Editing a nanobody against a Bacillales protein acetyllysine N-acetyltransferase

The starting design is a 118-residue nanobody that lies against its target, a protein acetyllysine N-acetyltransferase from Bacillales, using a framework face as well as all three CDRs. The structures and the effects of each edit are computed, not measured.

Target sequence: MAIERLREWLLSSNNTVILTGAGMSTESGVPDFRSASGWWKQMDPRTVATTEALTDHYSLFHEFYKTRIENLEKVAPHEGHHILADWERRGLVSLIATQNVDGFHQLAGSQSVEELHGSIRSIRCHRCQQAAVMASFLNKASCAHCGGKLRPNVVLFGESLPQASWHRSMAAIKTAELVLVIGTSLEVYPVNQLPMMTTGKTVYINMDISQQTTPFDLTVRGKIKEVLQKLQI

Starting nanobody: QVQLVESGGGLVQPGGSLRLSCAASGFTFSSAWMNWYRQVPGQGLEWVTSINSRGDEYYADSVKGRFTVSRDNPKSTVSLQMNSLKPEDTGVYYCMAADLSLGFTRHWGQGTQVTVSS

Modelled complex:
């Protein structure tokens, strides 16, 4: 059974790295932004989460991120996030690399987290790059240093990934004995290349595996919270 | 110096109640997410409940309806009311504070023993 096999691999691995995506947080109530259905309705993220929207349509850009920040405060990490943090504390997990910007791994107690697409919980000035407080962004204030526009530290469409986080994640995956890929469709370049960089075993855990073409050593279909609970580590 | 000190543990019969308290100092309590975990010997930590800075409460499925978390920001305390206790609720209960400002910090208490036994 796939759960039994995964349990055996996880307990026998000396170096496990986890890659998570939006599906890790959907059971907490965080929308999957790749859904085109308009979950946040009238705003396509490919047109709003951009440097062009920040520059040319700031009120729209600001409202989009303010809404996301405020809604995120109404939800919390679920039992699966806490399980992964406990695995780390027990030495079973070396690193979590995440596409998620919600901070839920950290809130659940994970310490070694690489945020490949940045964080919605911290703010900077777009012009001068200096840090700013969240309250200034939420109030639509200008940068206190240079008068520039404030933004969350998320990777906007078209921007480069944070190079230090990318490098550390890549290095960790290359030397991992086991890589768990949890809750991501692996559609977003360059993050989708990471799982295949390991010479170790790879496991894919997702609610829908029916159209998977990537050669994982093991696949586990299910709700992520339930799969993690069933492992009983 | 940050401190979290749990209290209120003890021995109780099945069906009984206990109220745990966690007194916090050395950080900005009102902005922190407060958590309760429990540990049975030989097993990992099990998340029990969280309460965010706004007072919203979140519960593990195993304790919903029986446990209630609350916080008192002026007193810098978080409490856990445990009703209808079962033998499987036995364990060491830990309070944990999490704050994401300026990076990740977490603080743990030393735990308080809860034993549910006839």
């Amino acid at each position: 059974m796939a759960i039994e096999r995964l349990r055996e691999w996880l307990l026998s691995s000396n170096n496990t790295v986890i890659l998570t995506g939006a599906g890790m947080s959907t059971e907490s109530g965080v929308p999957d932004f790749r859904s085109a259905s308009g979950w946040w309705k009238q705003m396509d993220p490919r047109t709003v989460a951009t440097t062009e929207a920040l520059t040319d349509h700031y009120s729209l850009f600001h409202e989009f991120y303010k809404t996301r920040i405020e809604n995120l405060e109404k939800v919390a990490p679920h039992e699966g996030h806490h399980i992964l943090a406990d695995w780390e504390r027990r030495g079973l997990v070396s690193l979590i690399a995440t596409q998620n910007v919600d901070g839920f791994h950290q809130l659940a107690g994970s310490q070694s987290v690489e945020e490949l697409h940045g964080s919605i919980r911290s703010i900077r000035c777009h012009r001068c790059q200096q840090a700013a407080v969240m309250a200034s962004f939420l109030n639509k204030a200008s940068c206190a240093h240079c008068g520039g526009k404030l933004r969350p530290n998320v990777v906007l469409f078209g921007e480069s990934l944070p190079q230090a986080s990318w490098h550390r994640s890549m290095a960790a995956i290359k030397t991992a004995e086991l890589v768990l890929v949890i809750g991501t469709s692996l559609e977003v370049y360059p993050v989708n290349q990471l799982p295949m960089m390991t010479t170790g075993k790879t496991v894919y855990i997702n609610m829908d595996i029916s159209q998977q073409t990537t050669p994982f050593d093991l696949t586990v279909r299910g709700k992520i919270k339930e799969v993690l609970q069933k492992l009983q580590i | 110096q940050v401190q979290l000190v749990e209290s209120g543990g003890g021995l109780v019969q099945p069906g009984g109640s206990l109220r745990l308290s966690c007194a916090a100092s050395g950080f900005t309590f009102s902005s922190a997410w407060m958590n309760w975990y429990r540990q049975v010997p030989g097993q990992g930590l099990e998340w029990v409940t969280s309460i965010n800075s706004r007072g919203d409460e979140y519960y593990a499925d195993s304790v919903k309806g029986r446990f209630t978390v609350s916080r008192d920001n002026p007193k810098s305390t978080v409490s856990l009311q445990m009703n209808s206790l079962k033998p499987e609720d036995t364990g060491v209960y830990y309070c944990m504070a999490a704050d994401l400002s300026l990076g990740f910090t977490r603080h743990w208490g030393q735990g308080t023993q809860v034993t549910v036994s006839s």

Numbering is sequential along each chain and follows no antibody scheme. In the binder's CDR1, W33 rests on target A76, P77 and L107. In CDR2, N52 and Y58 hydrogen bond to the backbone of target E73 and K74 respectively, and Y58 also covers V75 and A76. In CDR3, L100, F104 and R106 spread over the target from G103 to Q111, with L100 also reaching R121.

From the framework, Y37 hydrogen bonds to target H82 and the A108 backbone, L45 meets target D86 and R89, and W47 lies on target E79 and H82. Binder D61 forms a salt bridge with target K225 but sits near the like charge of E79. Each round edits the best design so far, called the parent.

1. F104L, in CDR3, is predicted to be harmful. Leucine sits against target Q106 just as phenylalanine does, so the contacts don't explain the loss. The starting design remains the parent.

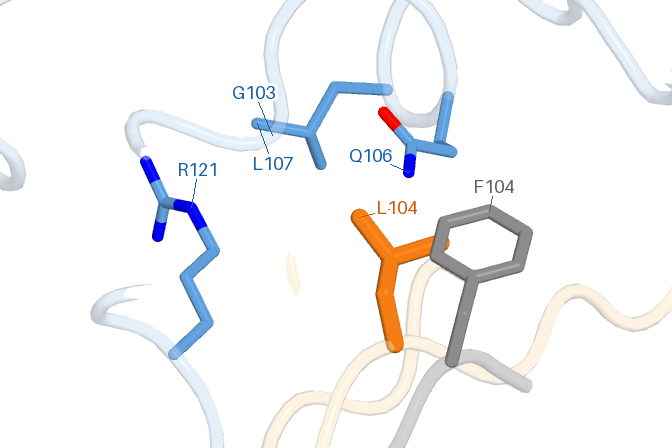
F104L near target Q106, L107 and R121, with the old binder laid onto the new pose, the old side chain gray, the new one orange and target residues blue. Throughout, dashed lines are the polar contacts of just the one model drawn; the text follows the consensus of the predictions, so the two can differ.

2. With Y58E, in CDR2, predicted affinity decreases sharply. Tyrosine covers target V75 and A76 and bonds to the K74 backbone, whereas the variant cannot be placed reliably. A charged carboxylate is probably a poor substitute for a ring on these nonpolar residues, and the edit is dropped.

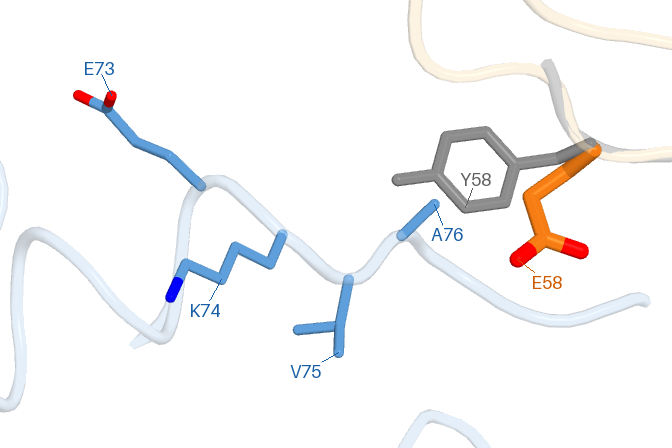
Y58E laid onto the parent's pose, beside target E73 through A76.

3. R54L, also in CDR2, is predicted to be very harmful. Arginine only grazes target E73 and K74, and leucine grazes E73 alone. Losing a positive charge near that glutamate may matter, though such light contacts hardly explain so large a drop. New packing of binder W108 on target R89 doesn't compensate, and R54 stays.

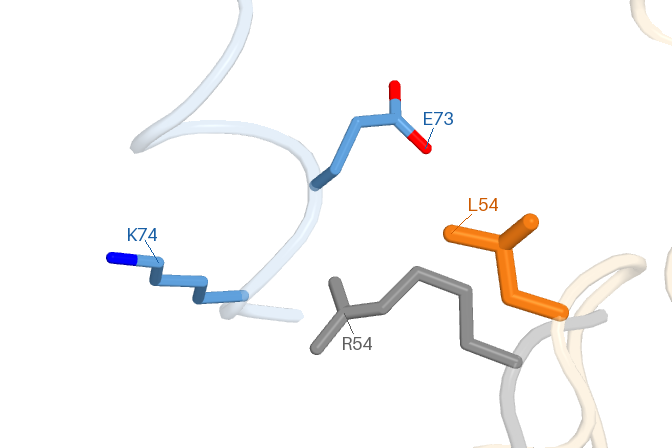
R54L with target E73 and K74.

4. Y58L lowers predicted affinity a great deal and is discarded. The variant has no dependable pose to compare with tyrosine's hold on target K74, V75 and A76. Since leucine is nonpolar, hydrophobicity alone seems insufficient here.

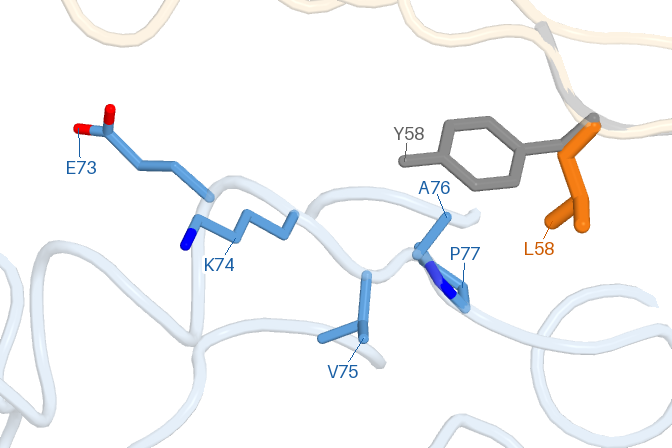
Y58L overlaid on the parent's pose, with target E73 through P77.

5. Y58Q is predicted to be strongly harmful, so the parent is unchanged. Glutamine could in principle replace tyrosine's hydrogen bond to the target K74 backbone, but the binder's placement becomes uncertain. It is also neutral, which suggests that charge is not the whole problem in round 2.

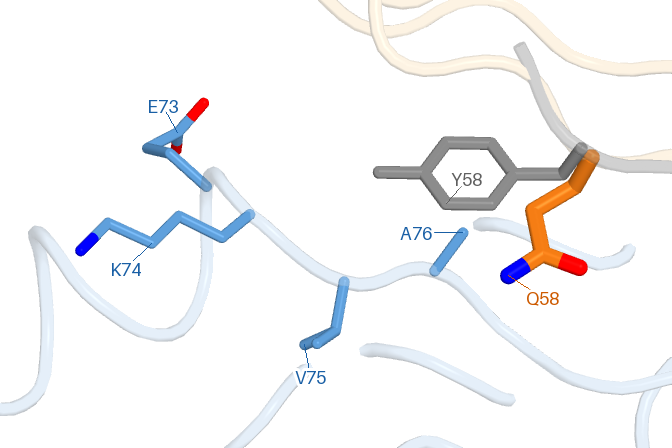
Y58Q next to target E73, K74, V75 and A76.

6. Y58F increases predicted affinity. Removing the hydroxyl gives up the bond to the target K74 backbone, and the ring now lies against K74 as well as V75 and A76. Elsewhere, binder R54 gains a salt bridge to target E73, and binder W108 meets target R89. The flat aromatic face appears to be the valuable part of this side chain. This variant becomes the parent.

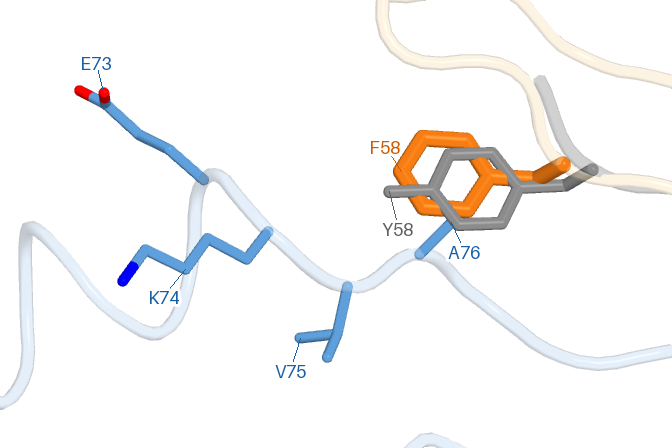
Y58F alongside target E73 through A76.

7. For L100F, in CDR3, the prediction is a large decrease in affinity. In this parent leucine rests on target L107. Phenylalanine reaches G103 and R121 too, while binder R54 loses its salt bridge. The bulkier ring may shift the binder unfavorably even as it touches more of the target, and L100 is retained.

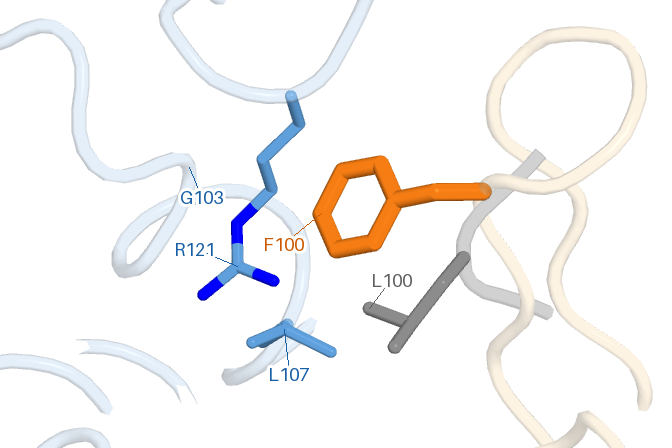
L100F among target G103, L107 and R121.

8. M96Y, at the base of CDR3, is predicted to be harmless but no improvement. Methionine skims target L107, A108 and G109, and tyrosine settles more firmly on G109, while the binder's R54 salt bridge disappears. There seems to be room for a ring with little to gain from it, so the parent keeps M96.

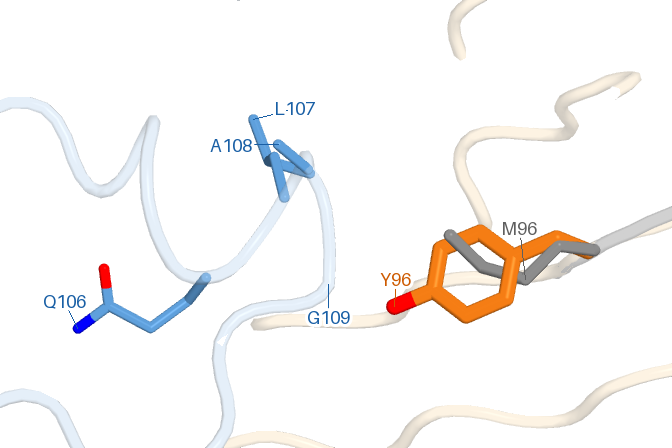
M96Y facing target Q106 through G109.

9. W33Q, in CDR1, cuts predicted affinity severely. Tryptophan spans target A76, P77 and L107, joining two stretches of the site, and with glutamine no convincing pose emerges. A smaller, polar side chain presumably cannot cover that nonpolar patch. W33 stays.

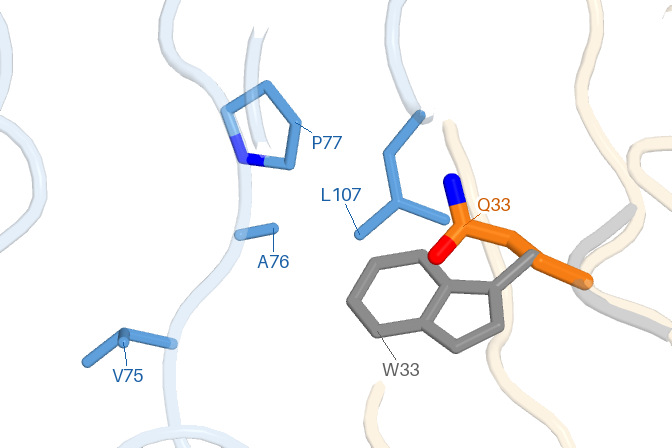
W33Q placed on the parent's pose, near target A76, P77 and L107.

10. F104Y leaves predicted affinity about where it is. Both rings lie against target Q106, L107 and R121, and the added hydroxyl finds no hydrogen bond with the target. Binder R54 again loses its salt bridge with no clear net cost. The edit is not carried forward.

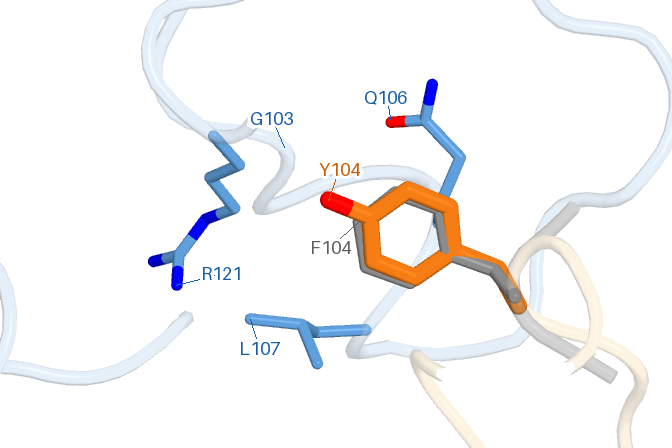
F104Y with target G103, Q106, L107 and R121.

11. D56N, in CDR2, is predicted to be helpful. Aspartate only brushes target E73, whereas asparagine hydrogen bonds to its backbone, and binder L100 picks up contact with target R121. The amide supplies a donor that the carboxylate lacks and removes a negative charge beside a glutamate, either of which could explain the gain. The parent now carries Y58F and D56N.

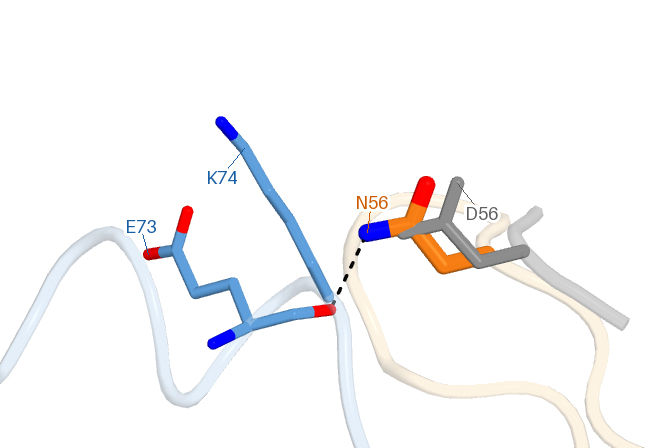
D56N beside target E73 and K74.

12. With F58I, predicted affinity falls steeply. Phenylalanine lies across target K74, V75 and A76, but the isoleucine variant has no trustworthy placement. As with leucine, a branched aliphatic group apparently cannot stand in for the ring, and F58 remains.

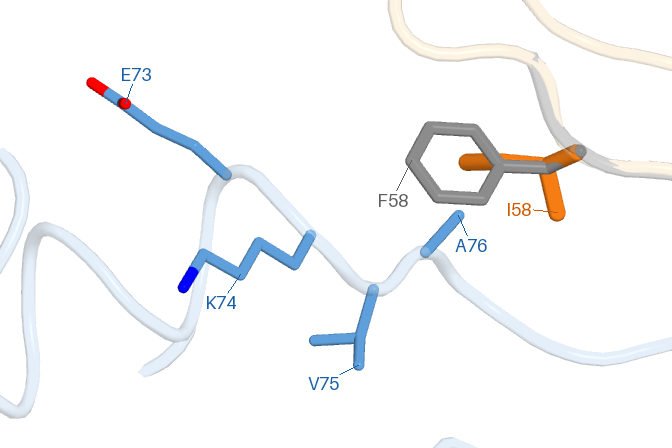
F58I superimposed on the parent's pose, by target E73 through A76.

13. A98W, in CDR3, is predicted to do substantial harm. Alanine makes only glancing contact with target L107, and the tryptophan variant cannot be positioned with confidence. The likely cause is crowding, since a light contact need not mean there is room for an indole. The parent keeps A98.

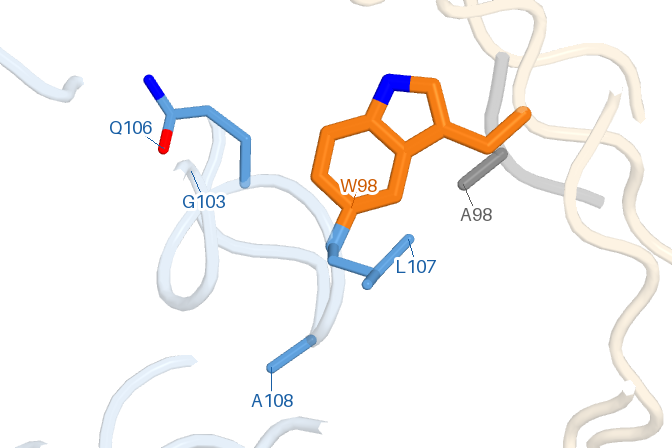
A98W near target G103, Q106, L107 and A108.

14. N35T, in CDR1, makes no clear difference to predicted affinity. A faint contact with target L107 gives way to a faint one with H82. Binder R106 gains a bond to the target Q106 backbone, while binder R54 loses its salt bridge and L100 its packing on target R121. These shifts may roughly cancel, and the edit is not adopted.

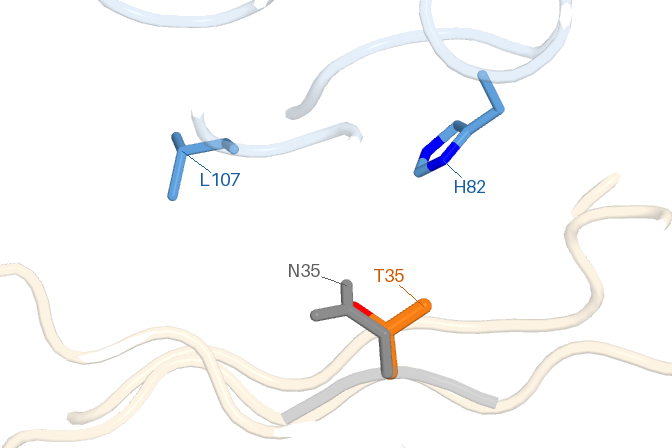
N35T with target H82 and L107.

15. F104N raises predicted affinity. Asparagine keeps phenylalanine's contact with target Q106 and adds hydrogen bonds to the backbone of S110 and Q111, a target loop that plausibly suits a small amide better than a ring. Nearby, binder A98 closes onto target L107, and binder L100 trades target R121 for G103 and Q106. The binder's R54 salt bridge is lost. F104N joins the parent.

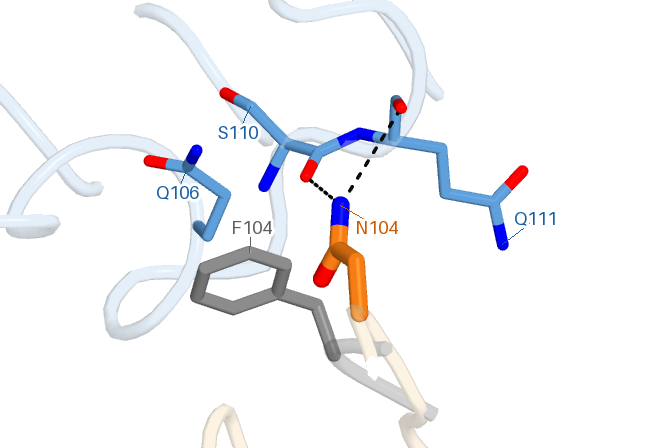
F104N beside target Q106, S110 and Q111.

16. F58Y, which restores the starting residue, is predicted to be very harmful. Tyrosine keeps the packing on target K74, V75 and A76 and adds a bond to the E73 backbone, and binder R54 regains its salt bridge, so the contacts don't account for the drop. One possibility is that the hydroxyl crowds a stretch of backbone already engaged by binder N52 and N56. F58 is kept.

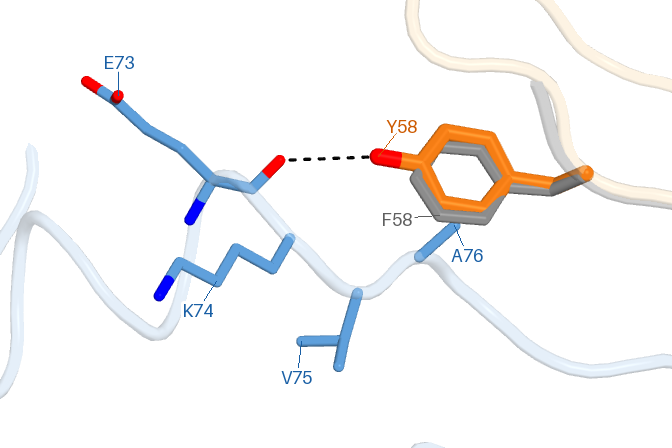
F58Y against target E73, K74, V75 and A76.

The best design overall comes from round 15 and carries D56N, Y58F and F104N. Its predicted affinity is far higher than that of the start, and its interface is modelled with confidence.

Final nanobody: QVQLVESGGGLVQPGGSLRLSCAASGFTFSSAWMNWYRQVPGQGLEWVTSINSRGNEFYADSVKGRFTVSRDNPKSTVSLQMNSLKPEDTGVYYCMAADLSLGNTRHWGQGTQVTVSS

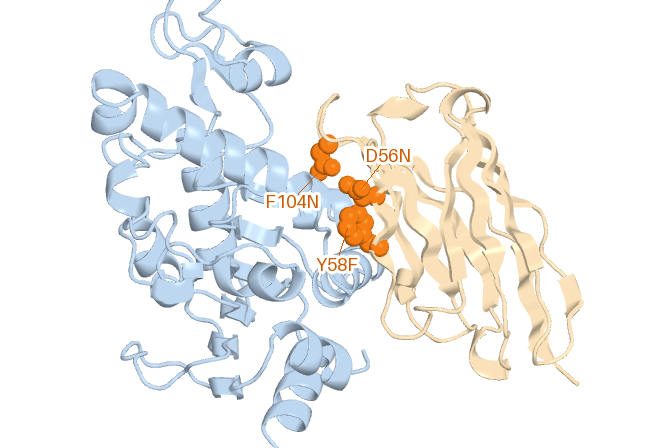
The whole final complex, with the target pale blue, the binder pale orange and the side chains that differ from the start as orange spheres.

For this target, the predictions favor aromatic rings over the nonpolar surface and neutral amides beside accessible backbone. Binder W33 covers target A76, P77 and L107, and glutamine is a poor replacement. Position 58 does best with phenylalanine on target K74 through A76, ahead of tyrosine and of every aliphatic, polar or acidic residue tried. Asparagine is favored at 56, facing the target E73 backbone, and at 104, facing that of S110 and Q111.

The predictions also favor keeping alanine at 98 and leucine at 100 against target L107, and arginine over leucine at 54, although its salt bridge appears dispensable. Positions 35 and 96 each tolerate the one substitution tried. Binder Y37, L45, W47, N52, D61 and R106 carry the rest of the modelled interface, but their preferences are untested. The changes to avoid are removing the ring at 33 or 58, putting large aromatics at 98 or 100, and placing leucine at 54 or 104.